A methionine, its long and flexible side chain set in a short hydrophobic helix, is the most distinctive residue of the site considered here. The target is a bacterial HPr family phosphocarrier protein, and the binder is a nanobody, whose framework supports three variable loops, CDR1, CDR2 and CDR3. All the complexes are computer models, and the outcomes drawn from them are predictions, not measurements.

Target sequence: MSKIEKDIVVMNKKGLHARPAVLFVQMADKFDVAVTIAKGEEQINGKSIMALLMLGAQYKTPLRVTIDGEDAQRAADAIEEFFAKQEEDLTP

Starting nanobody: QVQLVESGGGSVQAGGSLRLSCAASGYTSSDVIMGWFRQAPGKEREGVAALNGSGGNIYYADSVKGRFTVSLDNAKNTVYLQMNSLKPEDTALYYCAALVIYKGSGGTPYYHMYWGQGTQVTVSA

Co-folded model of the target and the binder:
């Protein structure tokens, strides 16, 4: 079991709207981890589509992501890659 | 056709309360996330509160925690937002939203986000 914290910036110019939120959860669900995402003082479950939408992270928003579980390093790598992509580069 | 119909908006003084209702119809999936967003003039739409249809996950924006309560009446397919201790910064057009999850061809899920028309909430100092 390991716990990884990463400071990540949203690089999708359209932000974390409905499509990226759905794709993020689909990706994150593949890993046996807990994912927590913080924007400023607001902290949410990263495996909740509605919580991601309601977080409202725009382009260049800094996030602190905490990944805790058996697959933490694999999940951290995938999450970092996800947030580095533009809308058109996101695939299921 | 999926329809979300909001009601319960209005004008109140700071410290007052309002209860919003959103009646939902027209979708056939039991896999739904329902909630509330708001948009003040000149600002981006922001999330307020949400829950899933099973009631297992509930979300509140930090700015409303302890003041607002979201709930679902499954028998009426209606989501509510109880807003207490209202502040002038709560003034906004409040939208009901539903994220409905469908099974696609080959079992691949897809999602649709549906929005109500909005109901105005105005809080005077």

Residues are numbered sequentially along each chain, not by an antibody scheme, which makes that methionine the target's M50. Each mutant is built from and compared with the template, the best design so far. The first template is the starting nanobody, which has no reliable modeled position on the target.

## Mutant 1: P109K+Y111L

With P109K+Y111L, both in CDR3, predicted affinity stays about the same. A rigid proline becomes a flexible, positively charged lysine, and an aromatic tyrosine becomes a smaller leucine. The nanobody's placement is uncertain before and after, so neither position has contacts to interpret. The template stays.

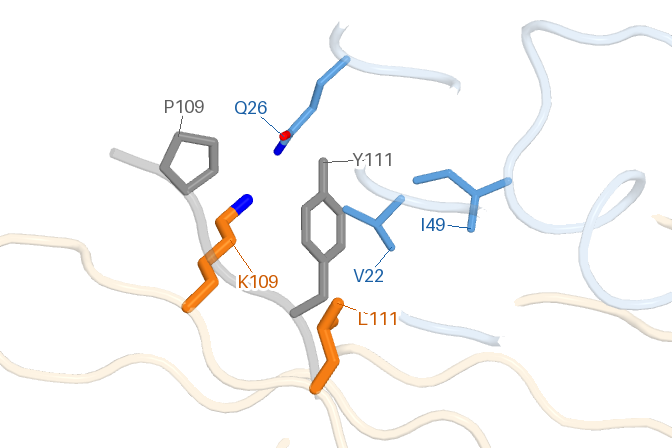
P109K+Y111L near target V22, Q26 and I49, with old side chains in gray, new ones in orange and target residues in blue. Each close-up shows one of several predicted models, with close polar atoms joined by dashes; the description keeps to bonds found in a majority of the models.

## Mutant 2: P109G+Y111A

Trimming the same two positions with P109G+Y111A is predicted to be harmless, though no help. The new G109 holds no consistent contact, and A111 only grazes the target's V22. Such small residues offer little surface to bury, which may be why nothing is gained, and neither is kept.

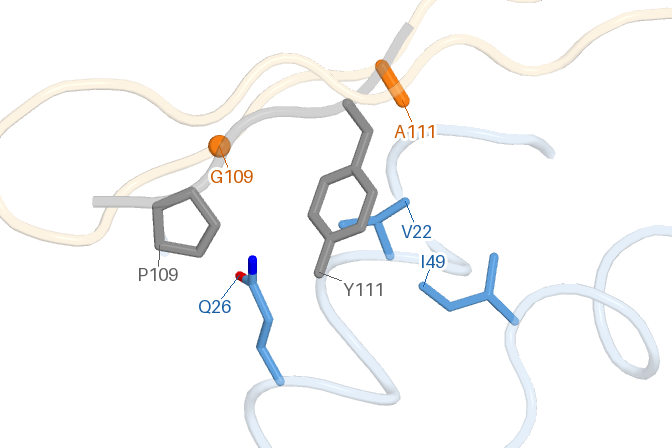
P109G+Y111A with target V22, Q26 and I49.

## Mutant 3: A50W+Y111G

A50W+Y111G is predicted to diminish binding. It puts a bulky tryptophan in CDR2 while removing a CDR3 side chain altogether. Neither mutant nor template settles convincingly on the target, so contacts cannot explain the loss or assign it to one change.

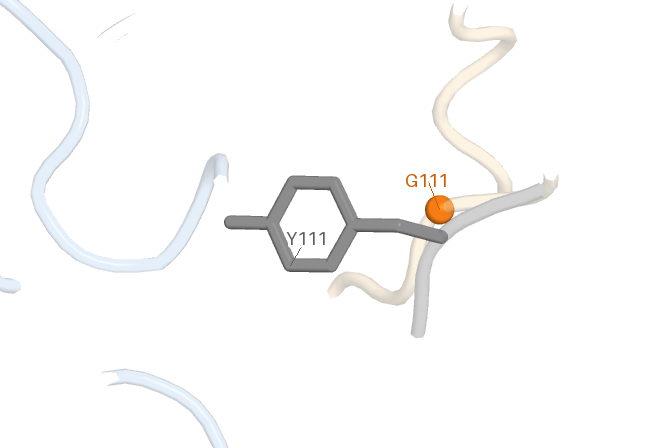
Y111G, with the old binder laid onto the new pose and no target residue close enough to draw.

## Mutant 4: I33M+L99H

Predicted affinity falls with I33M+L99H. A branched isoleucine in CDR1 gives way to a more flexible methionine, and a leucine in CDR3 to a more polar histidine. Losing hydrophobic character could be the cost, but without a dependable placement that remains a guess. The starting nanobody is still the template.

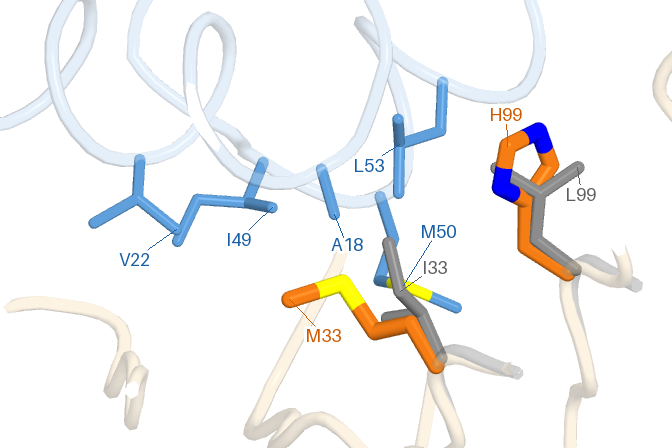
I33M+L99H, with the old binder laid onto the new pose, beside target A18, V22, I49, M50 and L53.

## Mutant 5: Y110L

The single CDR3 change Y110L is predicted to boost binding. The nanobody now takes a definable position on the target, yet L110 itself makes no lasting contact. The benefit is presumably indirect, perhaps because leucine lets the loop adopt a more suitable shape than tyrosine does. This mutant becomes the template.

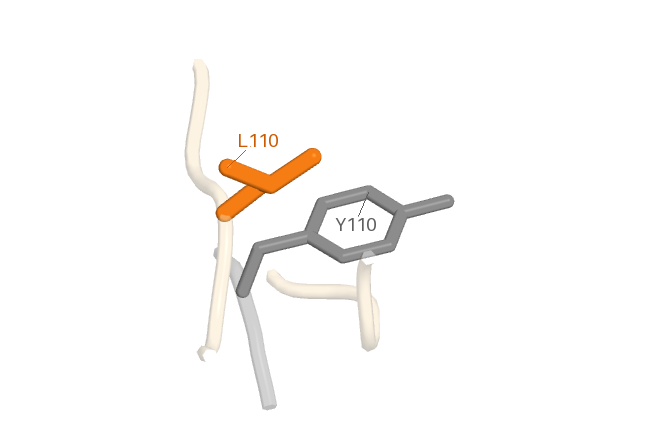
Y110L, with no target residue near enough to draw.

## Mutant 6: L51Y

In CDR2, L51Y is predicted to be harmful. The template's L51 only brushes the target's M50, but with tyrosine there the whole placement becomes uncertain. So light a contact hardly accounts for that, and leucine may instead help hold CDR2 in shape. L51 stays.

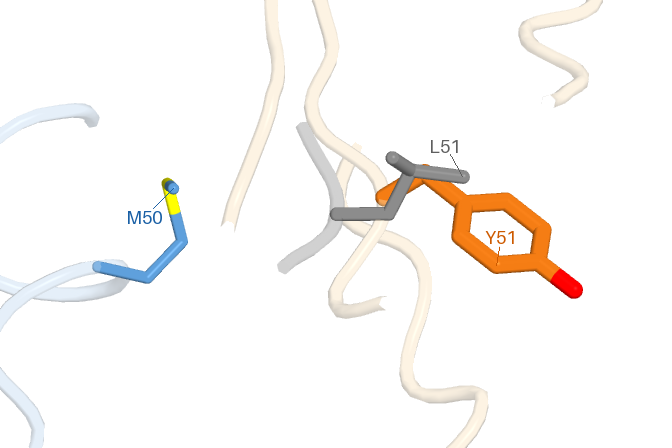
L51Y beside target M50.

## Mutant 7: A50V+L51H

Predicted affinity falls steeply with A50V+L51H. In the template, the binder's A50 rests against the target's M50 and M54, with L51 at the edge of the contact, while the mutant has no trustworthy placement. Valine may crowd a snug fit against the methionines, or histidine may unsettle CDR2. The two effects cannot be separated, and both changes are dropped.

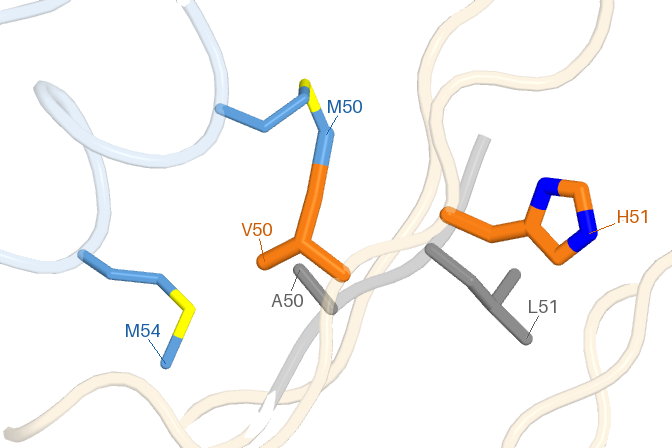
A50V+L51H with target M50 and M54.

## Mutant 8: G104L+Y111F

G104L+Y111F, both in CDR3, is predicted to boost binding greatly. Where G104 has no stable contact, L104 lies against the target's I49 and hydrogen-bonds through its backbone to the target's Q26. The ring at binder position 111, now without its hydroxyl, shifts from target A18 and R19 to R19 and V22. In CDR2, N57 also gains contact with the target's M50.

Both changes bring nonpolar surface to nonpolar partners, a plausible source of the gain, although neither can be credited alone. The new template carries G104L+Y110L+Y111F.

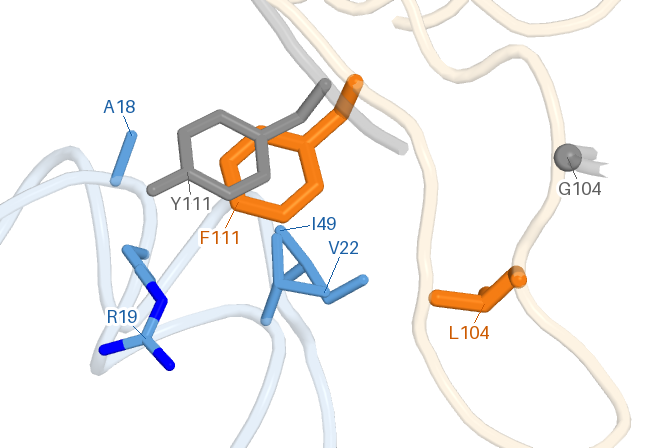
G104L+Y111F among target A18, R19, V22 and I49.

## Mutant 9: P109R

P109R is predicted to be very harmful. In the template, this CDR3 proline nestles against target V22, L23, Q26 and P92, whereas arginine merely skims Q26 and I49. The damage spreads: the binder's L104 loses both its hydrogen bond and its packing, and N57 leaves the target's M50. A long, charged side chain seems a poor substitute for a compact ring on this largely nonpolar patch.

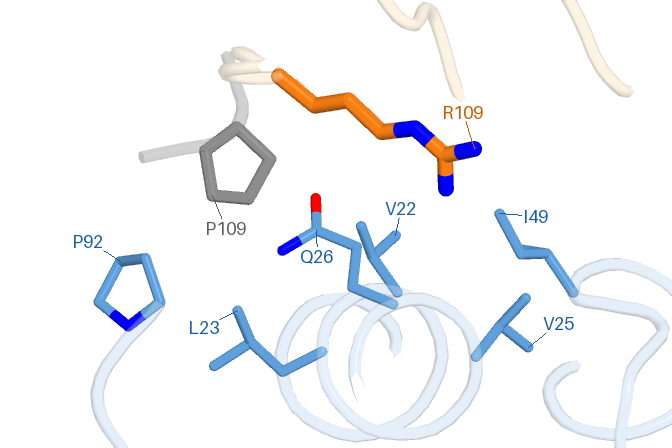
P109R with target V22, L23, V25, Q26, I49 and P92.

## Mutant 10: F111S

With F111S, predicted affinity falls sharply. Phenylalanine covers the target's R19 and V22, but serine scarcely reaches V22, and the contact between binder N57 and target M50 disappears too. An aromatic ring can lie against both a valine and the long side chain of an arginine, and a small polar residue probably leaves that surface uncovered. The template keeps F111.

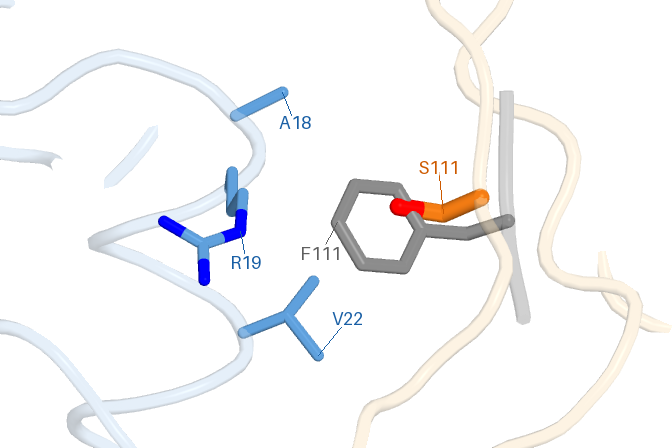
F111S near target A18, R19 and V22.

## Mutant 11: I33A

Shortening a CDR1 side chain with I33A is predicted to diminish binding severely. Isoleucine spans the target's I49 and M50, while alanine reaches only M50. Elsewhere, binder Y59 and L99 pick up target I44 and I49, respectively, but binder F37, E44 and N57 lose their respective contacts with target L53, Q58 and M50. The bulk of I33 therefore appears to help seat the whole nanobody, and the new contacts do not make up for its removal.

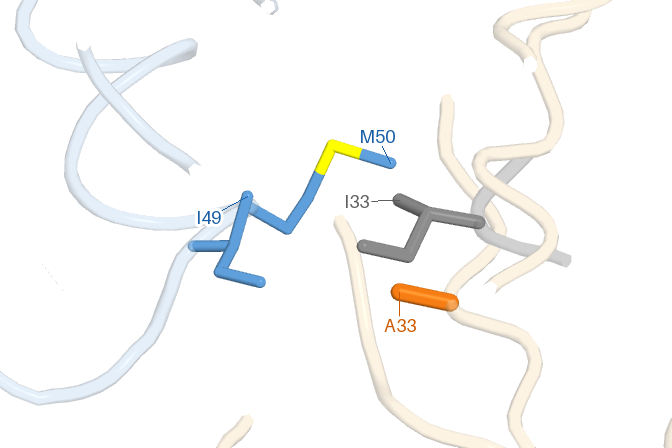
I33A beside target I49 and M50.

## Mutant 12: L99S

L99S in CDR3 brings a large fall in predicted affinity. The template's L99 sits against the target's L53, and with serine the nanobody can no longer be placed reliably. Two leucines in contact shield each other from water, which a short polar side chain is unlikely to reproduce. The earlier loss with I33M+L99H fits this reading, though that mutant has a second change.

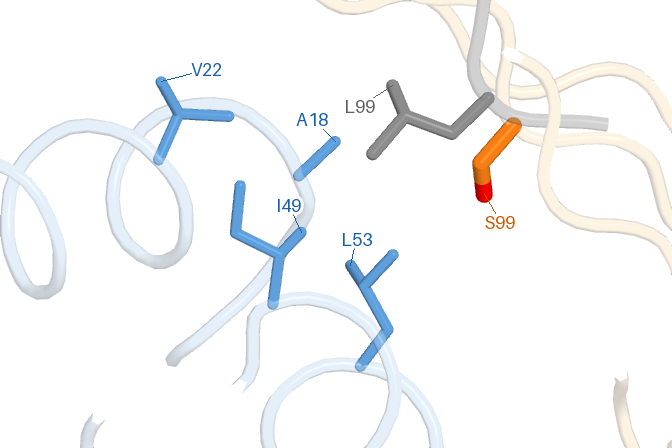
L99S with target A18, V22, I49 and L53.

## Mutant 13: N52E+H112E

N52E+H112E leaves predicted affinity essentially level. In CDR2, E52 leans on the target's M50, which asparagine only brushes, while position 112 in CDR3 has no regular partner in either form. The binder's D62 also comes close to the target's E42, pairing two negative charges. Added packing and repulsion may cancel, or both may be minor. The template is unchanged.

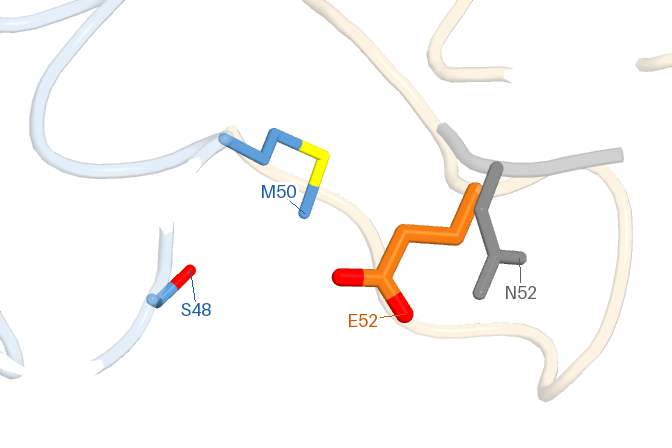
N52E near target S48 and M50.

## Mutant 14: P109Q

P109Q is predicted to diminish binding markedly. Glutamine forms a hydrogen bond to the target's Q26 but gives up proline's packing against target V22, L23, Q26 and P92. The binder's L104 and G107 both lose their backbone hydrogen bonds to Q26, and L104 leaves target I49, although binder Y59 gains target A51.

Together with P109R, this suggests that proline both fills the patch and braces CDR3, so it stays. The tolerance of lysine and glycine in the first two mutants probably reflects a template with no settled interface to lose.

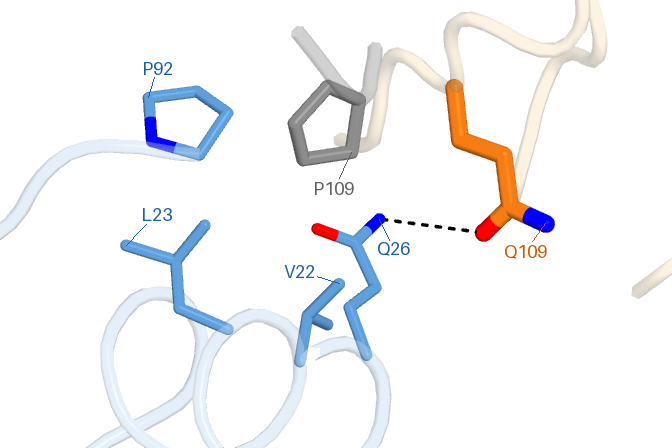
P109Q with target V22, L23, Q26 and P92.

## Mutant 15: H112E

On its own, H112E is predicted to be harmless, with no clear gain. Neither histidine nor glutamate keeps in contact with the target, which likely explains why a negative charge is tolerated here. The result also suggests that N52E is roughly neutral in the earlier pair. The template retains H112.

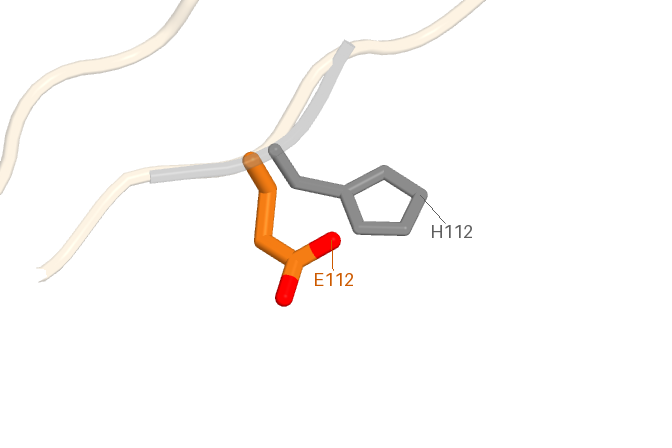
H112E, with no target residue within drawing range.

## Mutant 16: I101R

Predicted affinity falls a long way with I101R in CDR3. Isoleucine makes only glancing contact with the target's I49, yet arginine leaves the complex without a reliable arrangement. That contact alone does not explain so large a loss. Isoleucine may support the loop, or a charge may be costly so near the hydrophobic helix.

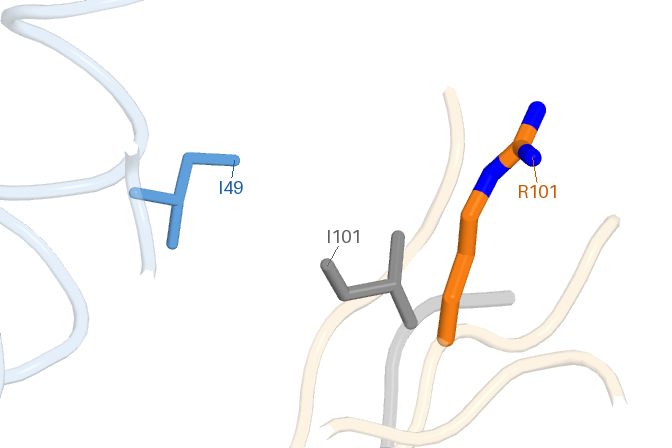
I101R beside target I49.

## What the target wants

The best design is mutant 8, which carries G104L+Y110L+Y111F. Its predicted affinity is far above that of the starting nanobody, and its interface is modeled with confidence.

Final nanobody: QVQLVESGGGSVQAGGSLRLSCAASGYTSSDVIMGWFRQAPGKEREGVAALNGSGGNIYYADSVKGRFTVSLDNAKNTVYLQMNSLKPEDTALYYCAALVIYKLSGGTPLFHMYWGQGTQVTVSA

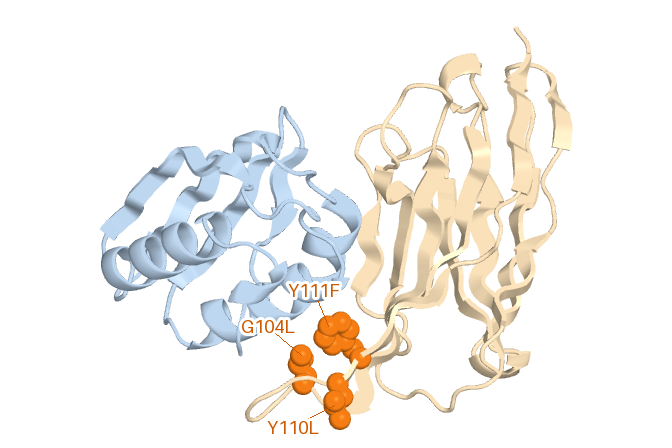
The whole final complex, with the target in pale blue, the binder in pale orange and the side chains of G104L+Y110L+Y111F as orange spheres.

The predictions favor close, mostly nonpolar cover of two helical patches. On the first, formed by target I49, M50, L53 and M54, they favor substantial aliphatic side chains at binder I33, L99 and probably L104, with a small residue likely preferred at binder position 50. The binder's F37, N57, Y59 and M113 complete this cover, while its Y59 hydrogen-bonds to target E42 and its G47 backbone to the backbone of target M54. These supporting positions are untested by any change.

On the second patch, running from target A18 to Q26, the predictions favor proline at binder position 109, an aromatic ring at 111, and a CDR3 shape that presents the backbones of L104 and G107 to Q26. Leucine is preferred to tyrosine at 110 despite having no steady contact.

The models argue against shrinking I33, putting small polar residues at L99 or F111, or trading P109 for a long polar or charged side chain, even one that adds a hydrogen bond. They also favor keeping the binder's L51 and I101 aliphatic, however light their contacts. Negative charge is tolerated at binder positions 52 and 112, but brings no predicted gain.